Side-chain edits in a minibinder against a carbohydrate-binding family 9-like protein

The site on this target, a carbohydrate-binding family 9-like protein from Eubacteriales, posed a problem of mixed chemistry. Aromatic and aliphatic side chains lay among acids and histidines, so a binder had to cover nonpolar surface without stranding polar groups. All structures and binding effects described here were computed, not measured.

Target sequence: MPDFTYPCLPRRADGLPAPDDAVWDGLPEMELVRTETGEAPALRTHVRAFYDPQAAALCLRFLCEDDAVCSDYTQRDDPIYNQDVLEVFLCDAGDLHRYKEFEVSPRNVQFDADIRYRGPHDTTVGLGWDLAGWQTHTRFEPDARRLCSVWRMPLSGMDHAPQPGERWRMNVYRIDHSARGMELSAWSPTGEPNFHVPERFGWVVFR

Starting binder, 75 residues: KPDYELTEETIAKMQELYEELKARVERGEPLPALSELSEEDRLIAQMMMYFYPMLPGPDNEEFAEIVDAILRRSR

Here is the predicted structure of the unmutated complex.
Amino acid sequence: MPDFTYPCLPRRADGLPAPDDAVWDGLPEMELVRTETGEAPALRTHVRAFYDPQAAALCLRFLCEDDAVCSDYTQRDDPIYNQDVLEVFLCDAGDLHRYKEFEVSPRNVQFDADIRYRGPHDTTVGLGWDLAGWQTHTRFEPDARRLCSVWRMPLSGMDHAPQPGERWRMNVYRIDHSARGMELSAWSPTGEPNFHVPERFGWVVFR
Amino acid sequence: KPDYELTEETIAKMQELYEELKARVERGEPLPALSELSEEDRLIAQMMMYFYPMLPGPDNEEFAEIVDAILRRSR
Repeated sequence: MPDFTYPCLPRRADGLPAPDDAVWDGLPEMELVRTETGEAPALRTHVRAFYDPQAAALCLRFLCEDDAVCSDYTQRDDPIYNQDVLEVFLCDAGDLHRYKEFEVSPRNVQFDADIRYRGPHDTTVGLGWDLAGWQTHTRFEPDARRLCSVWRMPLSGMDHAPQPGERWRMNVYRIDHSARGMELSAWSPTGEPNFHVPERFGWVVFR
Repeated sequence: KPDYELTEETIAKMQELYEELKARVERGEPLPALSELSEEDRLIAQMMMYFYPMLPGPDNEEFAEIVDAILRRSR
């Protein structure tokens, strides 16, 4: 079994919770590590999630150390993966050959895609796929040296809404650019400077 | 917008485009504007920007910066 399993607790939210909302309190926390090595990154990222079963929505909060943002894109589905970005890869548990990629920039620009993965040299990225109703709010707080992002993801757009106890595959990633260069972080390290390693995805358990 | 396909064929095209652009920089030539690239080369460049972490080679970050500059010059 993979070493990374997130117990995604049920909570209620009427819309997109603010980063300081009490709904985030007491939730299990993911801390990102360097994608290739599993070592501590220069800039730390902490992630909490919950599932709202009434709305069929997965909610996440990213709290990221950050000293400067590199983010110039402004349009939905712009290539935000070329700059600072937060990413979630999400797969229902049945088939690691198909998963969804979700990205949000420090300017709150969204990118999503449907991935058909048959191997590192046989991958199709479906750019026309969009998660309906996906809400995000992202704010860089330079005085606090912090980037905050909150997401609300209606999972009915994924094929089905998960049932209690159901397990999906997930990984969480960050790209940050600084004077030290580009840093790649992951919840479950992939062992290479590459996010498309589905056999290394962790598990999310919808409690 | 067209899907991206990462295959042995498109990897070869990405490497070929990279070598051409790197040679221009080494000769001190300006990078081409996006309008100077064929439709196929524009798509290859966009795919390279997405797939560069999966590509072999120590120059991936430098390559990504070169291609991004070309894509932005069409503004």

Each step edited the template, meaning the best design so far, and was compared with it. Edited positions always refer to the binder.

Step 1. With D to E at position 3, L to S at 6, E to R at 8 and E to Y at 61, the binder was predicted to bind far worse. No reliable complex emerged. In the template, binder L6 paired its backbone with target D122 and T123, and binder E8 hydrogen-bonded to target H121. Disturbing this region may have been costly.

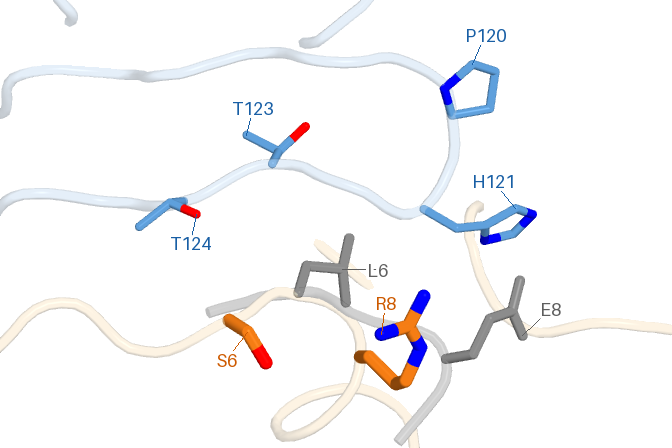
L to S at 6 and E to R at 8 near target H121 and T123, with old side chains gray, new ones orange and target residues blue. The close-ups each come from a single predicted structure, whose polar contacts are dashed; the text follows the consensus of the predictions, so the two can differ.

Step 2. Taking on L to T at position 6 and E to R at 8 brought a large predicted loss of binding. The binder again lacked a dependable pose. Changes beside target H121 to T123 thus sufficed, although the polar threonine and the charge reversal could not be separated.

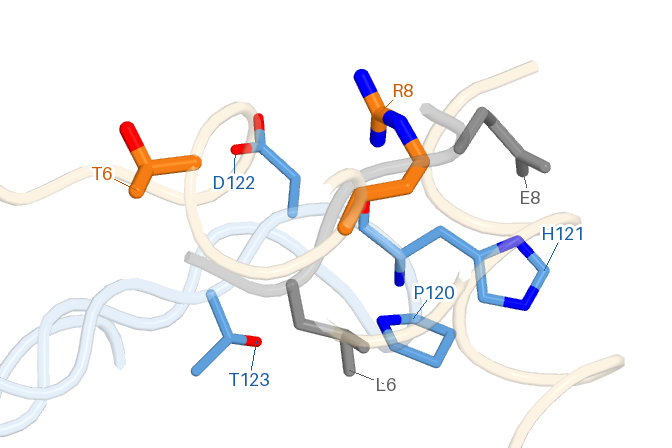
L to T at 6 and E to R at 8, overlaid on the template's pose near target P120 to T123.

Step 3. D to E at position 3 and P to F at 53 likely left the binder neither tighter nor looser. Binder residue 3 moved from target V125 to T124. The phenylalanine lay against target I175, M182, L184 and P193, whereas proline had only grazed P193 and N194. This added nonpolar contact brought no net benefit, and the template was retained.

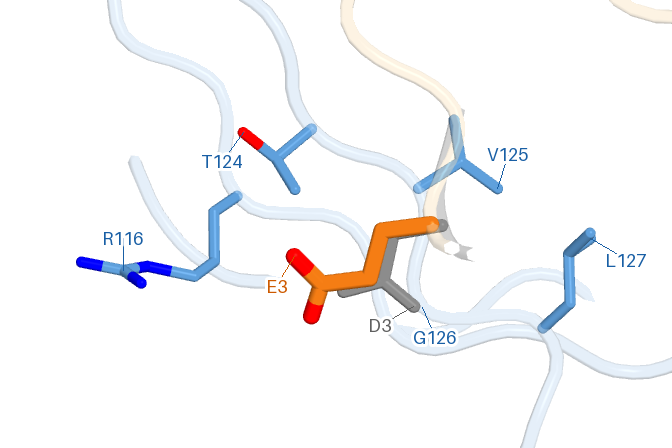
D to E at 3 beside target T124 and V125.

Step 4. The edits E to A at position 5, L to V at 6, Y to L at 52 and P to A at 53 made the modelled binding worse. Binder A5 lacked glutamate's hydrogen bond to target T124, and binder L52 lost a light touch on target M182. Binder V6 kept the backbone pairing, and binder A53 met target N194. Lost side-chain contacts may have explained the decline.

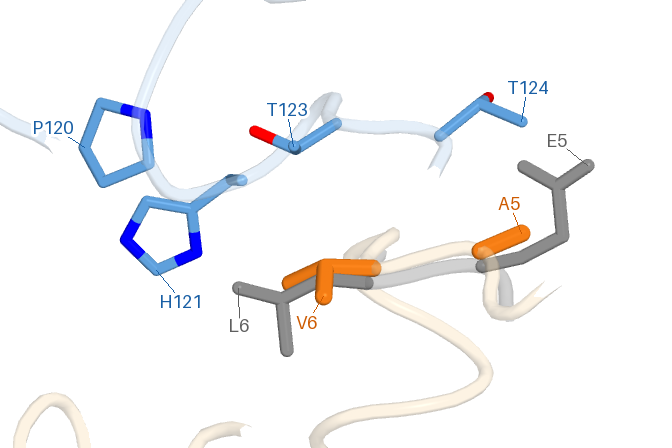
L to V at 6 and E to A at 5 near target T123 and T124.

Step 5. Introducing D to Y at position 3, T to K at 7, Y to W at 52 and E to T at 61 caused a large computed loss of binding. The binder could not be placed with confidence. The original residues had rested on target V125, brushed H121 and M182, or made no lasting contact, which did little to explain the loss.

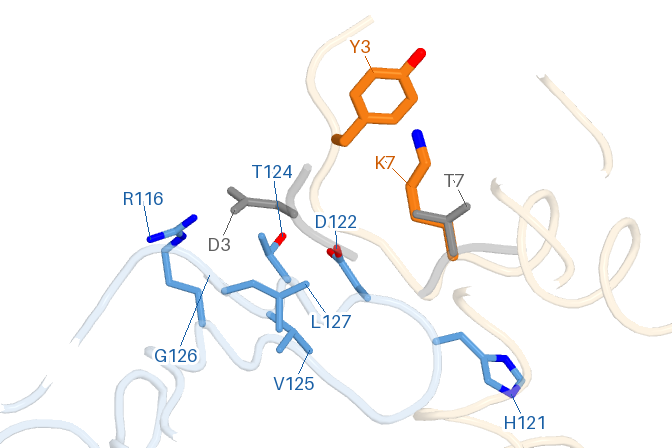
D to Y at 3 and T to K at 7, overlaid on the template's pose near target H121 and V125.

Step 6. E to D at position 8 and Y to Q at 50 likely made the binder far looser. No credible pose was found. Binder Y50 had nestled among target Y81, E101, F111, V125 and H196, hydrogen-bonding to E101 and H196. Glutamine could offer hydrogen bonds but no ring, a plausible cost, although the shorter acid at 8 may have contributed.

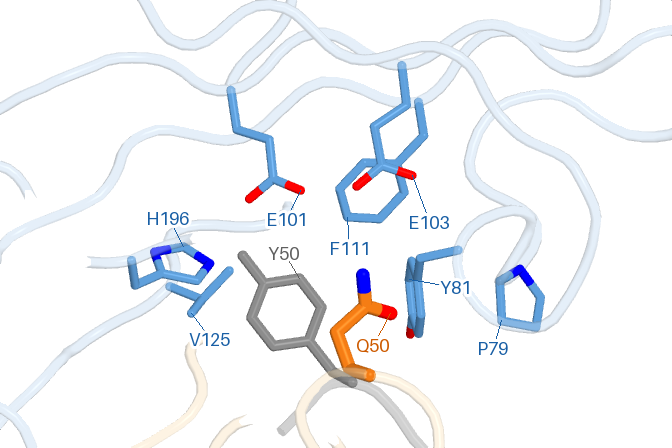
Y to Q at 50, overlaid on the template's pose among target Y81, E101, F111 and H196.

Step 7. With D to H at position 3 and E to K at 8, predicted binding was far worse. The pose became uncertain. Both edits removed binder acids, one beside target V125 and the other bonded to target H121, where a positive lysine may have been poorly suited.

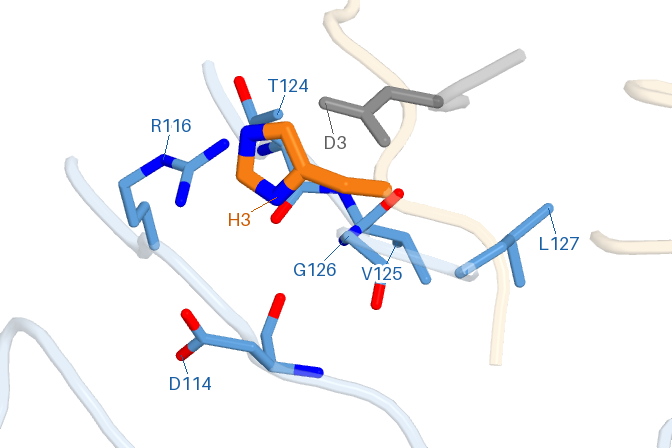
D to H at 3, overlaid on the template's pose near target R116 and V125.

Step 8. Adopting T to V at position 7, Y to M at 50, Y to L at 52 and R to E at 72 produced a large predicted loss of binding. No trustworthy complex formed. Methionine at 50 remained nonpolar but lacked the ring and the hydroxyl for target E101 and H196. It was the likeliest cause, since the other replaced residues had made only glancing contacts.

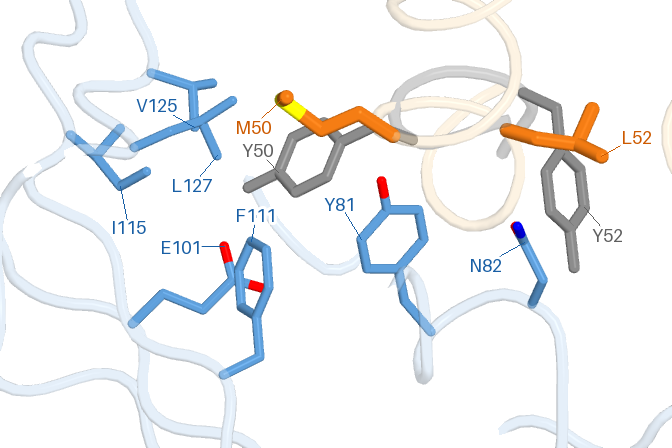
Y to M at 50 and Y to L at 52, overlaid on the template's pose near target Y81, E101 and F111.

Step 9. M to Y at position 49, Y to W at 50, M to Y at 54 and E to M at 61 likely made the binder far looser. Its placement was unresolved. Bulkier rings may have crowded target N82, N194 and H196, where the methionines had rested, or overfilled the tyrosine's pocket.

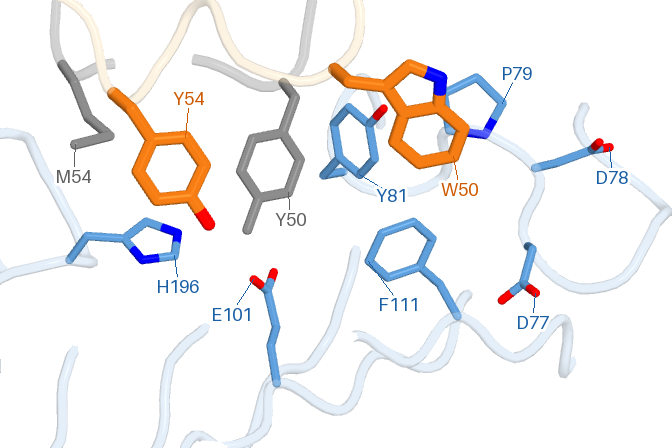
Y to W at 50 and M to Y at 54, overlaid on the template's pose near target Y81 and H196.

Step 10. The edits E to R at position 5, Y to G at 52, M to S at 54 and R to Q at 75 left predicted binding about the same. Binder residue 5 lost its hydrogen bond to target T124, so that bond appeared dispensable. Binder residue 54 gave up target H196 but gained a backbone hydrogen bond with P193, possibly in compensation. The starting design remained the template.

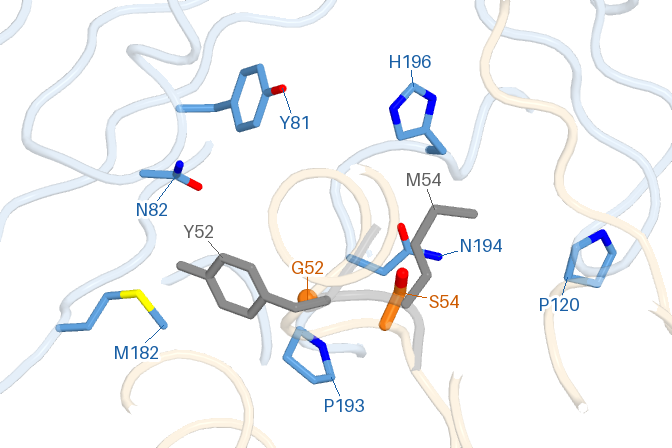
M to S at 54 and Y to G at 52 near target M182, P193 and N194.

Step 11. Taking on P to L at position 2, D to L at 3, L to S at 6 and E to H at 8 led to a large modelled loss of binding. No convincing pose remained. The edits spanned the binder segment lying along target H121 to L127 and, as in steps 1 and 2, paired a small polar residue at 6 with loss of the acid at 8.

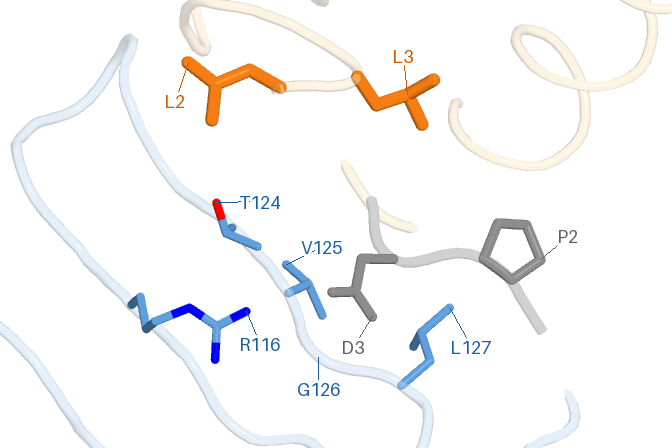
D to L at 3 and P to L at 2, overlaid on the template's pose near target V125 and L127.

Step 12. N to L at position 60 and E to N at 61 likely made the binder tighter. Neither original residue had held a steady contact. Binder L60 now lay against the nonpolar target M182, and binder N61 hydrogen-bonded to that residue's backbone, plausibly anchoring the third helix. Binder M49 traded packing on target N82 for a backbone hydrogen bond, binder V67 reached N82, and binder Y50 lost its packing on target H196. Both edits entered the template.

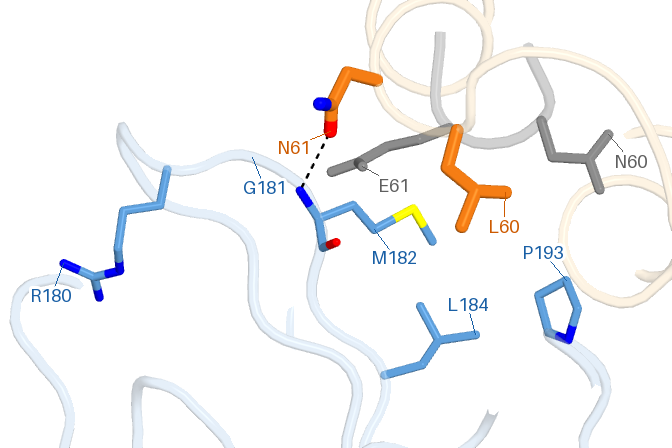
E to N at 61 and N to L at 60 near target M182 and L184, with the old binder overlaid on the new pose.

Step 13. With E to P at position 8, I to L at 11, Q to E at 46 and P to Q at 53, the binder was predicted to bind better. Binder Q53 lay against target N194 and F195 and hydrogen-bonded to the F195 backbone, which proline's side chain could not do. Binder Y52 gained a hydrogen bond to the target Y81 backbone and packing on M182, while binder E46 made no steady contact. Binder P8 gave up the hydrogen bond to target H121, suggesting it was not essential, and binder L6 and L11 now both lay against that histidine. All four edits entered the template, their individual contributions unresolved.

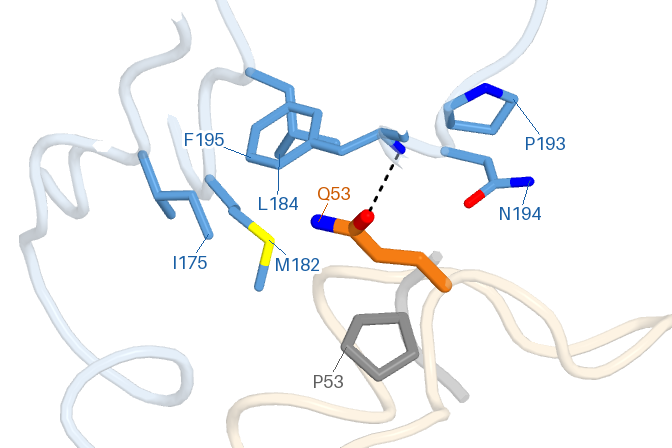
P to Q at 53 beside target N194 and F195.

Step 14. Introducing Y to V at position 4, L to Y at 6, M to Y at 49 and D to T at 68 gave a large predicted loss of binding. Backbone pairing survived, and binder Y49 gained a hydrogen bond to target H177. However, binder residue 6 left target H121, binder residues 3, 4 and 51 lost their packing on target V125, and binder Y50 lost target F111. Poorer nonpolar fit probably outweighed the additions.

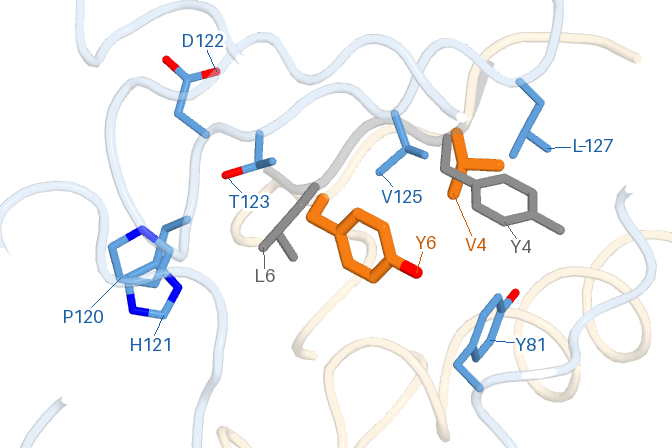
L to Y at 6 and Y to V at 4 near target H121, V125 and L127.

Step 15. L to F at position 6, L to V at 11, Y to F at 50 and V to P at 67 likely made the binder looser. The pose shifted. Lacking a hydroxyl, binder F50 made no hydrogen bonds to target E101 or H196, and it also lost F111. Binder F6 left target H121, which binder V11 still touched, and binder P67 lost target N82. Any of these losses could have contributed.

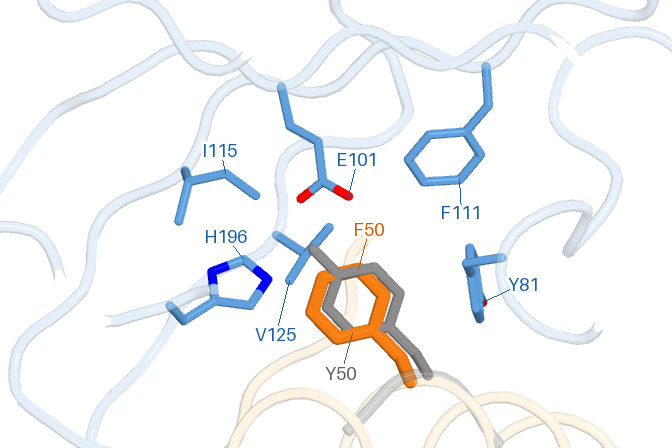
Y to F at 50 among target Y81, E101, F111 and H196.

The best design carried the edits of steps 12 and 13 and was predicted to bind far better than the start, with a confidently modelled interface.

Final binder: KPDYELTPETLAKMQELYEELKARVERGEPLPALSELSEEDRLIAEMMMYFYQMLPGPDLNEFAEIVDAILRRSR

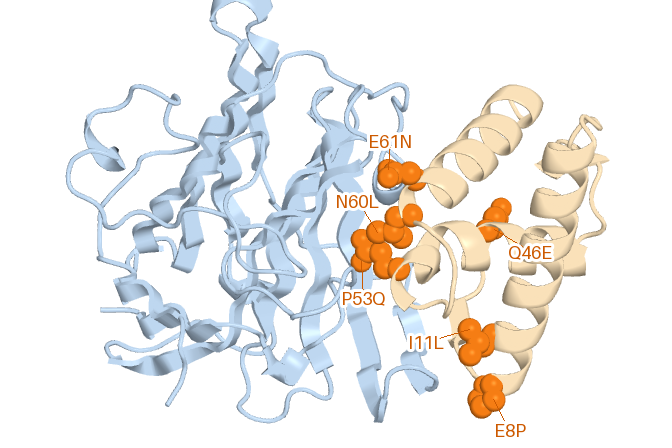
The final complex, with the target pale blue, the binder pale orange and side chains that differ from the start as orange spheres.

Overall, the predictions favored a short binder strand paired with target D122, T123 and V125, with Y4 covering target V125 and L127 and leucines at 6 and 11 against target H121. They favored tyrosine at 50, its ring among target Y81, F111 and V125 and its hydroxyl serving E101 and H196. Around this core they favored a nonpolar residue at 60 against target M182 and L184, and amides at 53 and 61 bonding to the backbones of target F195 and M182. They disfavored every design that replaced binder L6, M49 or Y50, or put R, K, H or D at position 8, although each such edit was tested only alongside others.